The surface this nanobody covered on uroporphyrinogen-III C-methyltransferase from Cytophagales took in two helices, a strand and nearby loops, mixing charged side chains with hydrophobic ones. All structures and binding outcomes below were computed, and none was measured.

Target: MTPTFHLIGAGPGDAELLTLKALRVLKESKVVLYDALVSQDILDFIPESVEKIYVGKRAGAHYLKQEETNALIVEMAFKYGSVTRLKGGDSFVFGRGQEEIEYAESFGIDSYVVPGISSSLAGPTLAGIPVTKRGVNESFWVVTATTCSGGLSKDLTHAAASSATIVVLMGVGKLELIAQLFSMYRNEDEPIALVQDASLPTQKVVIGTLKDIVERANERDVRPPAVIVIGEVVALGKESEIVAASSNSKMSV

Starting nanobody: DVQLVESGGGLVQAGGSLGLSCAASGTISGALSMGWYRQAPGKQREMVATSYLVGITNYADSAKGRFTISRDNAKNTVYLQMNSLKPEDTAVYYCNYFLRITRRSAEDYWGQGTQVTVSS

Co-folded model of the target and the binder:
Amino acid sequence: MTPTFHLIGAGPGDAELLTLKALRVLKESKVVLYDALVSQDILDFIPESVEKIYVGKRAGAHYLKQEETNALIVEMAFKYGSVTRLKGGDSFVFGRGQEEIEYAESFGIDSYVVPGISSSLAGPTLAGIPVTKRGVNESFWVVTATTCSGGLSKDLTHAAASSATIVVLMGVGKLELIAQLFSMYRNEDEPIALVQDASLPTQKVVIGTLKDIVERANERDVRPPAVIVIGEVVALGKESEIVAASSNSKMSV
Amino acid sequence: DVQLVESGGGLVQAGGSLGLSCAASGTISGALSMGWYRQAPGKQREMVATSYLVGITNYADSAKGRFTISRDNAKNTVYLQMNSLKPEDTAVYYCNYFLRITRRSAEDYWGQGTQVTVSS
Repeated sequence: MTPTFHLIGAGPGDAELLTLKALRVLKESKVVLYDALVSQDILDFIPESVEKIYVGKRAGAHYLKQEETNALIVEMAFKYGSVTRLKGGDSFVFGRGQEEIEYAESFGIDSYVVPGISSSLAGPTLAGIPVTKRGVNESFWVVTATTCSGGLSKDLTHAAASSATIVVLMGVGKLELIAQLFSMYRNEDEPIALVQDASLPTQKVVIGTLKDIVERANERDVRPPAVIVIGEVVALGKESEIVAASSNSKMSV
Repeated sequence: DVQLVESGGGLVQAGGSLGLSCAASGTISGALSMGWYRQAPGKQREMVATSYLVGITNYADSAKGRFTISRDNAKNTVYLQMNSLKPEDTAVYYCNYFLRITRRSAEDYWGQGTQVTVSS
């Protein structure tokens, strides 16, 4: 029998944002490999008898490089006849899902993909931000902030020069550089939002302008994972928040 | 031809500890995984712990926190340290090596088993 590989996008975190097809494939799984972005509520759909293997980073411990994850996929496909790889978001949006498929197929394994809701869509949506609006913009871009050289990507510069809504993934650590770059091409009053933990109970939405977003992010203690949304459409968004207790450290005698 | 030899089984009181080992003989060109399974009377064989070539380990829920798997690739040997043993751990324990045969095939190899009995 030809072994199979099922690559599943788990969505942004909320178990109810799992697709119906993903749910069916998970319930039929023989073995499941999952990363840190997969919530326990999603894992609870997997039958208890099915082996579940964590392949994400561990504090102070070995984590699997992509090549090692690829090798484990092949091993499990042969051992169980079928392997499921469950990834946060969508596996084809900066998720390296095509690399996993290519590797598995090189061993004679038949591969299948189930899309998931990327945080690049879920973040803006759950913050009340349409990525496009008639009369405002005619396109939106999803870009990453990081390059292998550590600088801002050339695509980010082109996006800053455009009139598009820009959604930046993996960019919170470079927020100041991103705000500075966009200020060179857009008005410093350009709206920008940070959406941390989209769809999870810990979701945090911070809205500001290119001028003040770094200060606002620090005040609200914004942490990865977070999606950055830049454009006039952000003004339609709604803040939501976890208020830091230290914001009231005044008036002691 | 690969032969697996388990050792270390026996009788132990509840709360005690036992170490199992499994050595492979013959020609082996790299196991994809080495692991321990067990089968209690009237039950199906179940995975207890597996050590994968990529350097991670996985445990059954019933073994987490009490059992530790380790491997010595130079000796082609896998170990299972079992602590805080309970009567429900009583079973025949089998070692398993999963070996790649060709680019598109792999096979399981099993030991003959070693009895572990935990008295209350």

Numbering is sequential along each chain, not by an antibody scheme. Replacements are always in the binder, and the residues they contact belong to the target. Each mutant was built on and compared with the template, the best design up to that point.

R100L replaced a CDR3 arginine that rested against the target's Phe107. The variant was a drop, predicted to bind far worse. It had no reliable pose, so its contacts could not explain why.

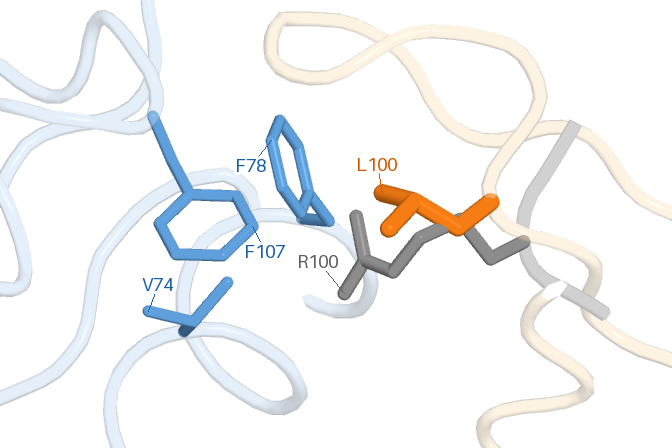
R100L near the target's Val74, Phe78 and Phe107, with the old side chain gray, the new one orange and target residues blue. Throughout, dashed lines are the polar contacts of just the one model drawn; the description keeps to bonds found in a majority of the models.

L32F+Y52F+R100L added changes at Leu32 in CDR1, which touched Glu75, and Tyr52 in CDR2, which hydrogen-bonded to Glu51 and lay against the target's Ile53, Leu72, Glu75 and Met76. This sequence was predicted to bind much more loosely, with no dependable placement. Phenylalanine lacks the hydroxyl that suits Glu51, but R100L had fared badly without that change.

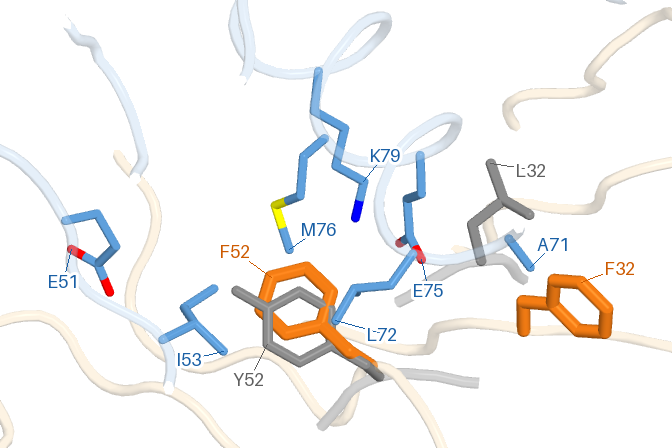
Y52F and L32F with the target's Glu51, Leu72, Glu75 and Met76.

S33G+Y52F altered the same tyrosine along with Ser33 in CDR1, a hydrogen-bond partner of Glu75. From what the model said, the pair likely diminished binding greatly. No pose was convincing, perhaps because both hydroxyls facing the target's glutamates were gone.

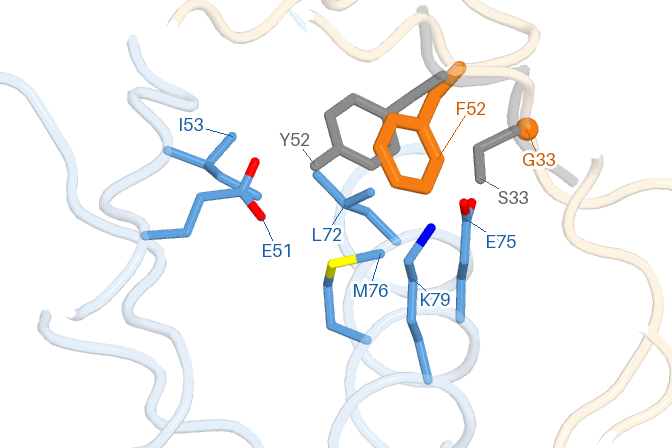
Y52F and S33G with the target's Glu51, Ile53 and Glu75.

L53S+R100L combined the change at the arginine facing Phe107 with one at the binder's Leu53, a CDR2 residue that only grazed Glu75. Probably, this left the binder holding the target more tightly, and it became the template. Ser53 hydrogen-bonded to Glu75 through both backbone and side chain, Leu100 met Phe78 and Phe107, and the binder's Ala106 reached Phe78. Ser33 traded Glu75 for Lys79, and Arg104 drew away from Gly108. Since R100L alone had fared badly, L53S made the difference, presumably by giving the carboxylate a polar partner.

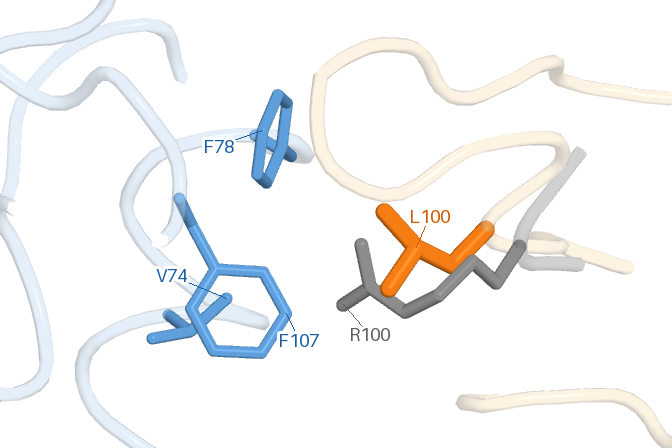
R100L with the target's Val74, Phe78 and Phe107.

S33A+I56V+N58K changed Ser33, now bonded to Lys79, and two CDR2 residues: Ile56, against the target's Ile53 and Leu64, and Asn58, hydrogen-bonded to Glu51. This variant was a drop, with far worse computed binding and an uncertain pose. Lysine might seem a natural partner for Glu51, but its effect could not be separated from the lost hydroxyl and shortened isoleucine.

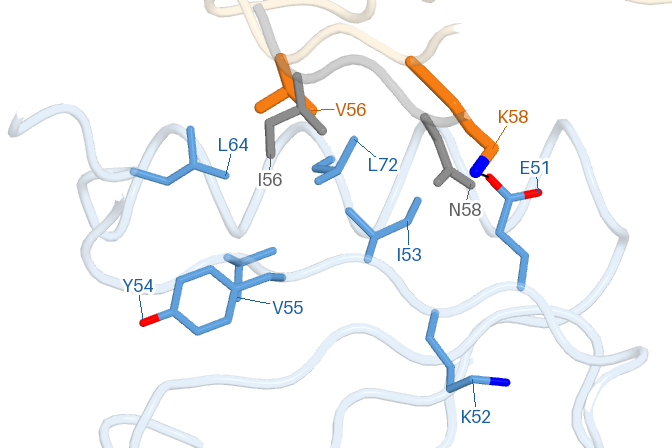
I56V and N58K with the target's Glu51, Lys52, Ile53 and Leu64.

S33N+L100S replaced the serine bonded to Lys79 and the leucine lying on Phe78 and Phe107. The sequence was expected to bind far more loosely and could not be placed reliably. Serine offers those rings little nonpolar surface, though the larger Asn33 may also have interfered.

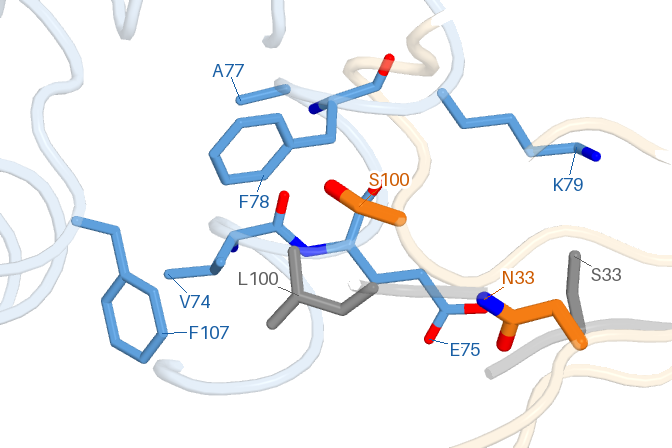
L100S and S33N with the target's Phe78, Lys79 and Phe107.

S53V+R104S changed the serine holding Glu75 and a CDR3 arginine that brushed Phe78, Phe107 and Gly108. According to the model, binding likely fell sharply. The pose was unresolved, but valine's inability to hydrogen-bond through its side chain is a plausible contributor.

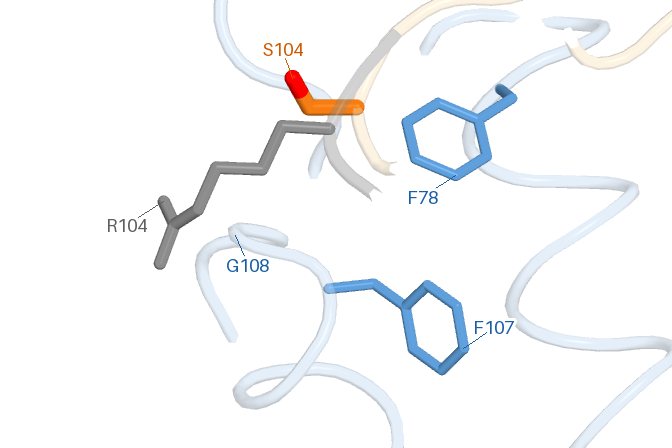
R104S with the target's Phe78, Phe107 and Gly108.

I28T changed a CDR1 residue with no persistent target contact. In the prediction, it left the binder gripping far less tightly, without a credible pose. Contacts did not explain this, though the isoleucine may have supported the loop's shape.

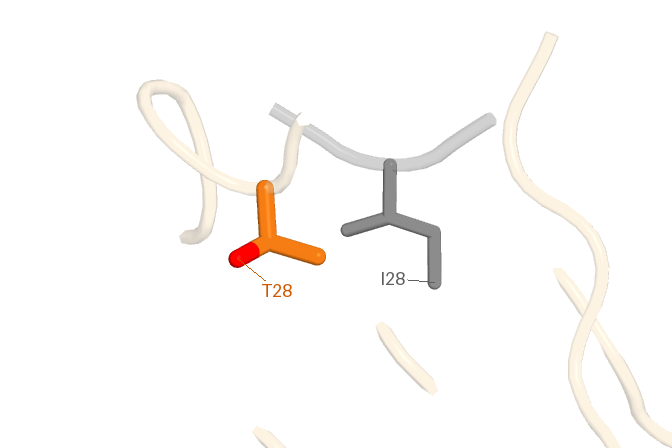
I28T, with no target residue close enough to draw.

Y52Q+R104L replaced the peripheral arginine and Tyr52, which by now hydrogen-bonded to Glu51 and Tyr80 and also leaned on Lys79. The variant was a drop, modelled as binding far worse, with no trustworthy pose. Glutamine can hydrogen-bond, but probably could not cover Leu72 and Met76 as a ring did.

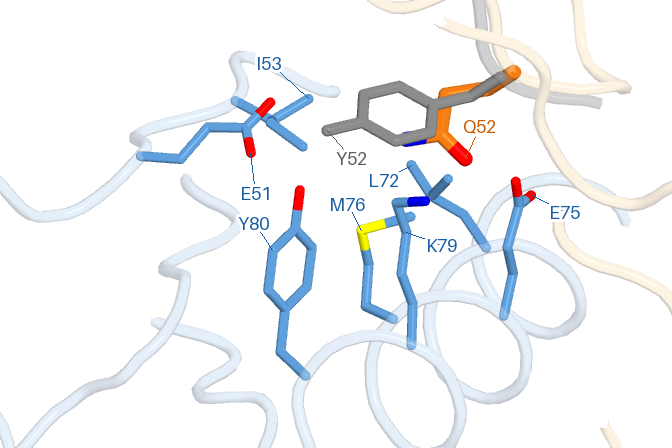
Y52Q with the target's Glu51, Leu72, Met76 and Tyr80.

Y52H+F98D changed that tyrosine and Phe98 in CDR3, which sat against Phe78 and Lys79. The sequence containing both was predicted to bind much more loosely, and its placement was uncertain. Histidine has a shorter reach than tyrosine, and aspartate would put a charge beside Phe78, so either could have hurt.

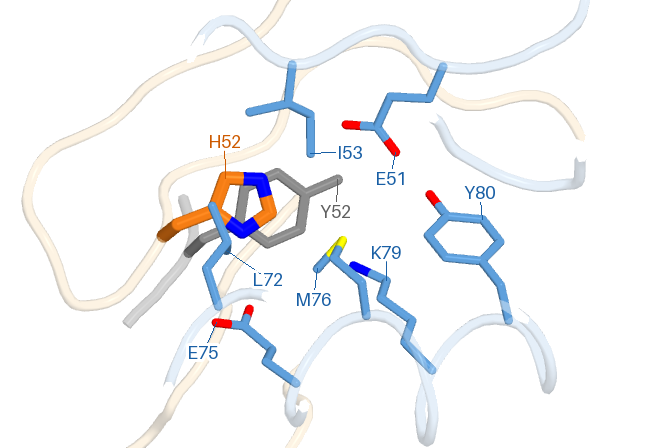
Y52H with the target's Glu51, Leu72, Met76 and Tyr80.

I56Q+F98Y made polar changes to the isoleucine on the target's Ile53 and Leu64 and the phenylalanine on Phe78 and Lys79. The model indicated a large loss of binding and gave no firm pose. Both sites may prefer nonpolar side chains, though neither replacement was tried alone.

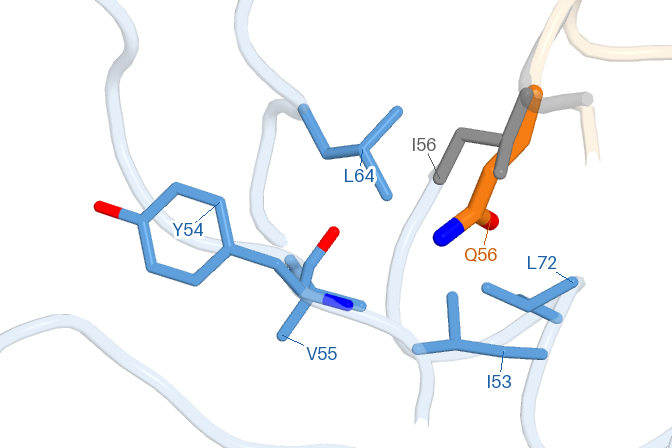
I56Q with the target's Ile53, Leu64 and Leu72.

S53H+R103E replaced the serine bonded to Glu75 and Arg103 in CDR3, which hydrogen-bonded to the target's Ser106, backbone included, and rested on Phe107. Probably, the pair left the binder attached less tightly. Neither new residue kept a steady contact. CDR2 gained backbone hydrogen bonds involving the target's His62 and Lys52, but lost its bond to Tyr80 and some hydrophobic packing. Histidine may have been too bulky, and glutamate cannot donate hydrogen bonds as arginine does.

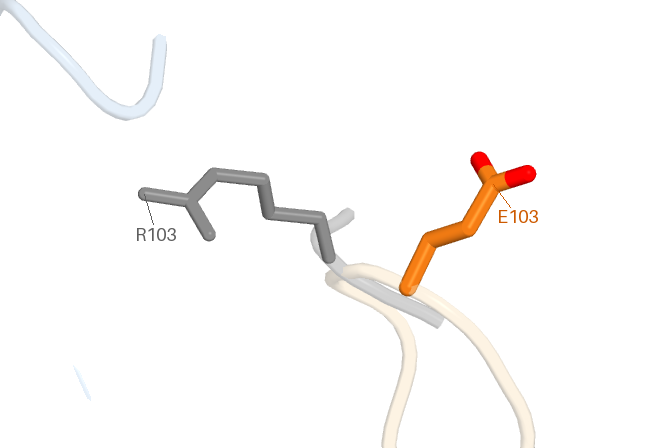
R103E, with no target residue near enough to draw.

Y52H+S53F+N58H changed the CDR2 residues that hydrogen-bonded to Glu51, Tyr80 and Glu75. This variant was a drop, predicted to bind far worse, with no settled pose. Disturbing so much of the polar network at once may have been the cause.

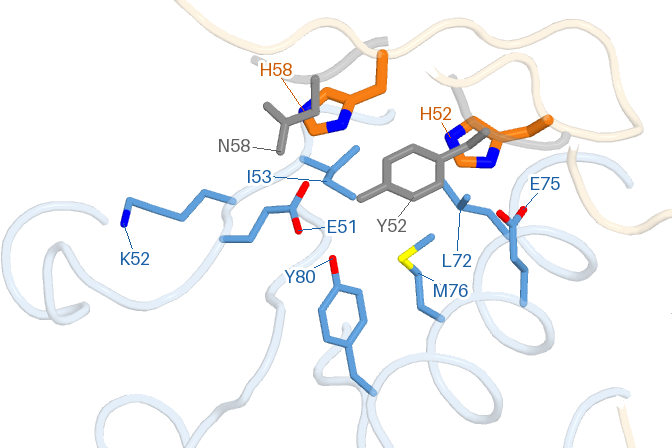
Y52H and N58H with the target's Glu51, Lys52, Ile53 and Tyr80.

N58S shortened the asparagine that both touched and hydrogen-bonded to Glu51. The sequence was predicted to bind more tightly and became the template. Ser58 kept the hydrogen bond without the packing, while Asn96 in CDR3 lost its bond to Lys79 and Leu100 left Phe107. A smaller donor may have fitted more easily, but the contacts did not account for the gain.

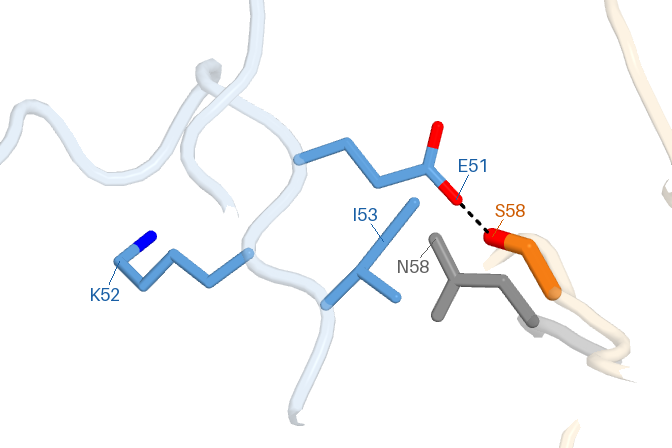
N58S with the target's Glu51, Lys52 and Ile53.

Y52V+R103T replaced the tyrosine spanning Glu51 to Tyr80 and the arginine on the target's Ser106 and Phe107. From what the model said, binding likely weakened greatly, and no pose was reliable. Both short, branched side chains presumably lacked the necessary reach.

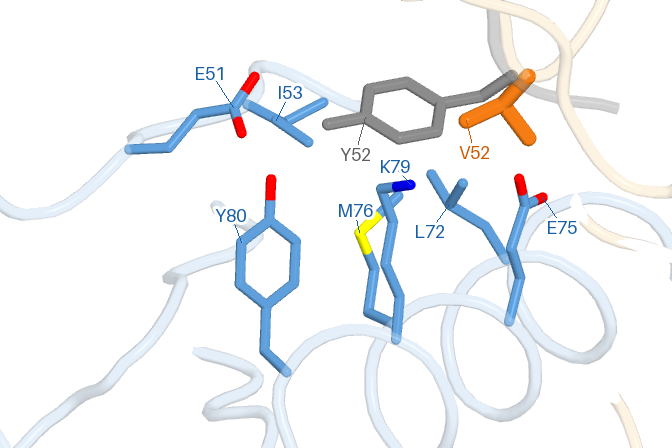
Y52V with the target's Glu51, Leu72, Met76 and Tyr80.

T57L+S105G+E107A changed the binder's Thr57 in CDR2 and Glu107 in CDR3, neither in steady contact, and Ser105, which skimmed Phe78. Probably, these left the binder holding on more tightly, and they were carried into the template. The new residues added no contacts themselves, but Tyr52 packed against Glu51 and Tyr80, and Asn96 regained Lys79, while Ile56 left the target's Ile53. The benefit seemed indirect and could not be assigned to one replacement.

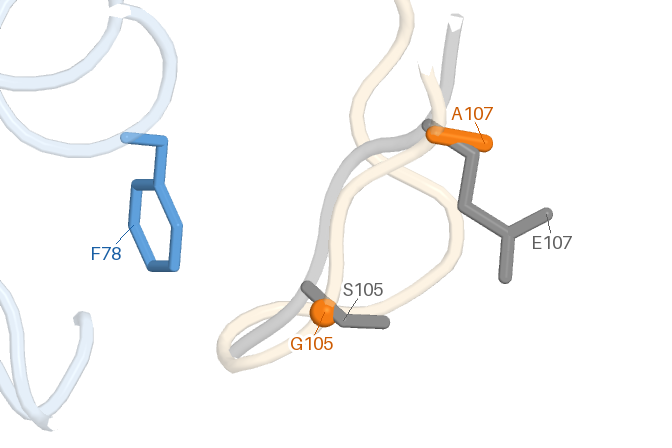
S105G and E107A with the target's Phe78.

L32F enlarged the CDR1 leucine resting on Glu75. The variant was a drop, with worse predicted binding. Phe32 scarcely reached Glu75, and Tyr52 lost its packing on Glu51, suggesting that the rigid ring fitted less well than leucine.

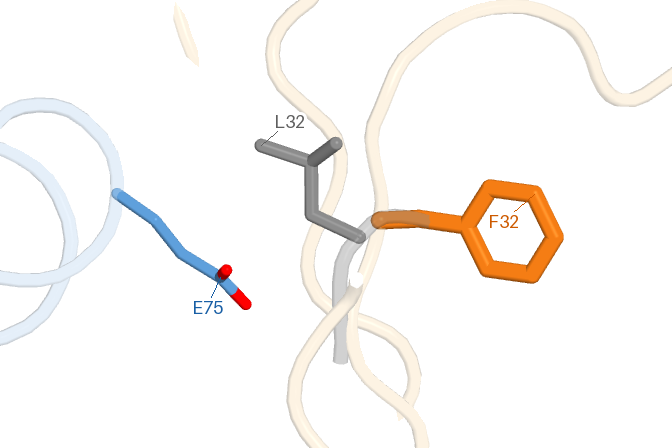
L32F with the target's Glu75.

The best design overall was L53S+T57L+N58S+R100L+S105G+E107A, predicted to bind far better than the start, with moderate confidence in its interface.

Its sequence: DVQLVESGGGLVQAGGSLGLSCAASGTISGALSMGWYRQAPGKQREMVATSYSVGILSYADSAKGRFTISRDNAKNTVYLQMNSLKPEDTAVYYCNYFLLITRRGAADYWGQGTQVTVSS

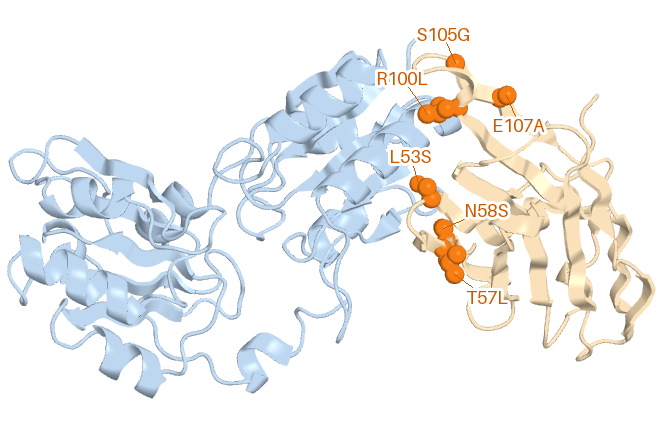
The whole final complex, with the target pale blue, the binder pale orange and side chains that differ from the start as orange spheres.

The predictions favored small hydrogen-bond donors facing this target's glutamates: Ser53 for Glu75 and Ser58 for Glu51. Tyr52 was central, joining Glu51 and Tyr80 while covering Ile53, Leu72 and Met76 on the target. Lys79 took polar partners in Ser33 and Asn96. Nonpolar side chains lined the rest, with Val54 and Ile56 on Leu64, Phe98 on Phe78, and Leu100 on Phe78 and Phe107. The long Arg103 reached the target's Ser106.

The predictions argued against L32F, against I28T despite its lack of contacts, and against R100L without Ser53. They also disfavored bulky or nonpolar residues at binder position 53 and every replacement tried for Ser33, Tyr52, Ile56, Phe98 or Arg103, though those were only tested alongside other changes.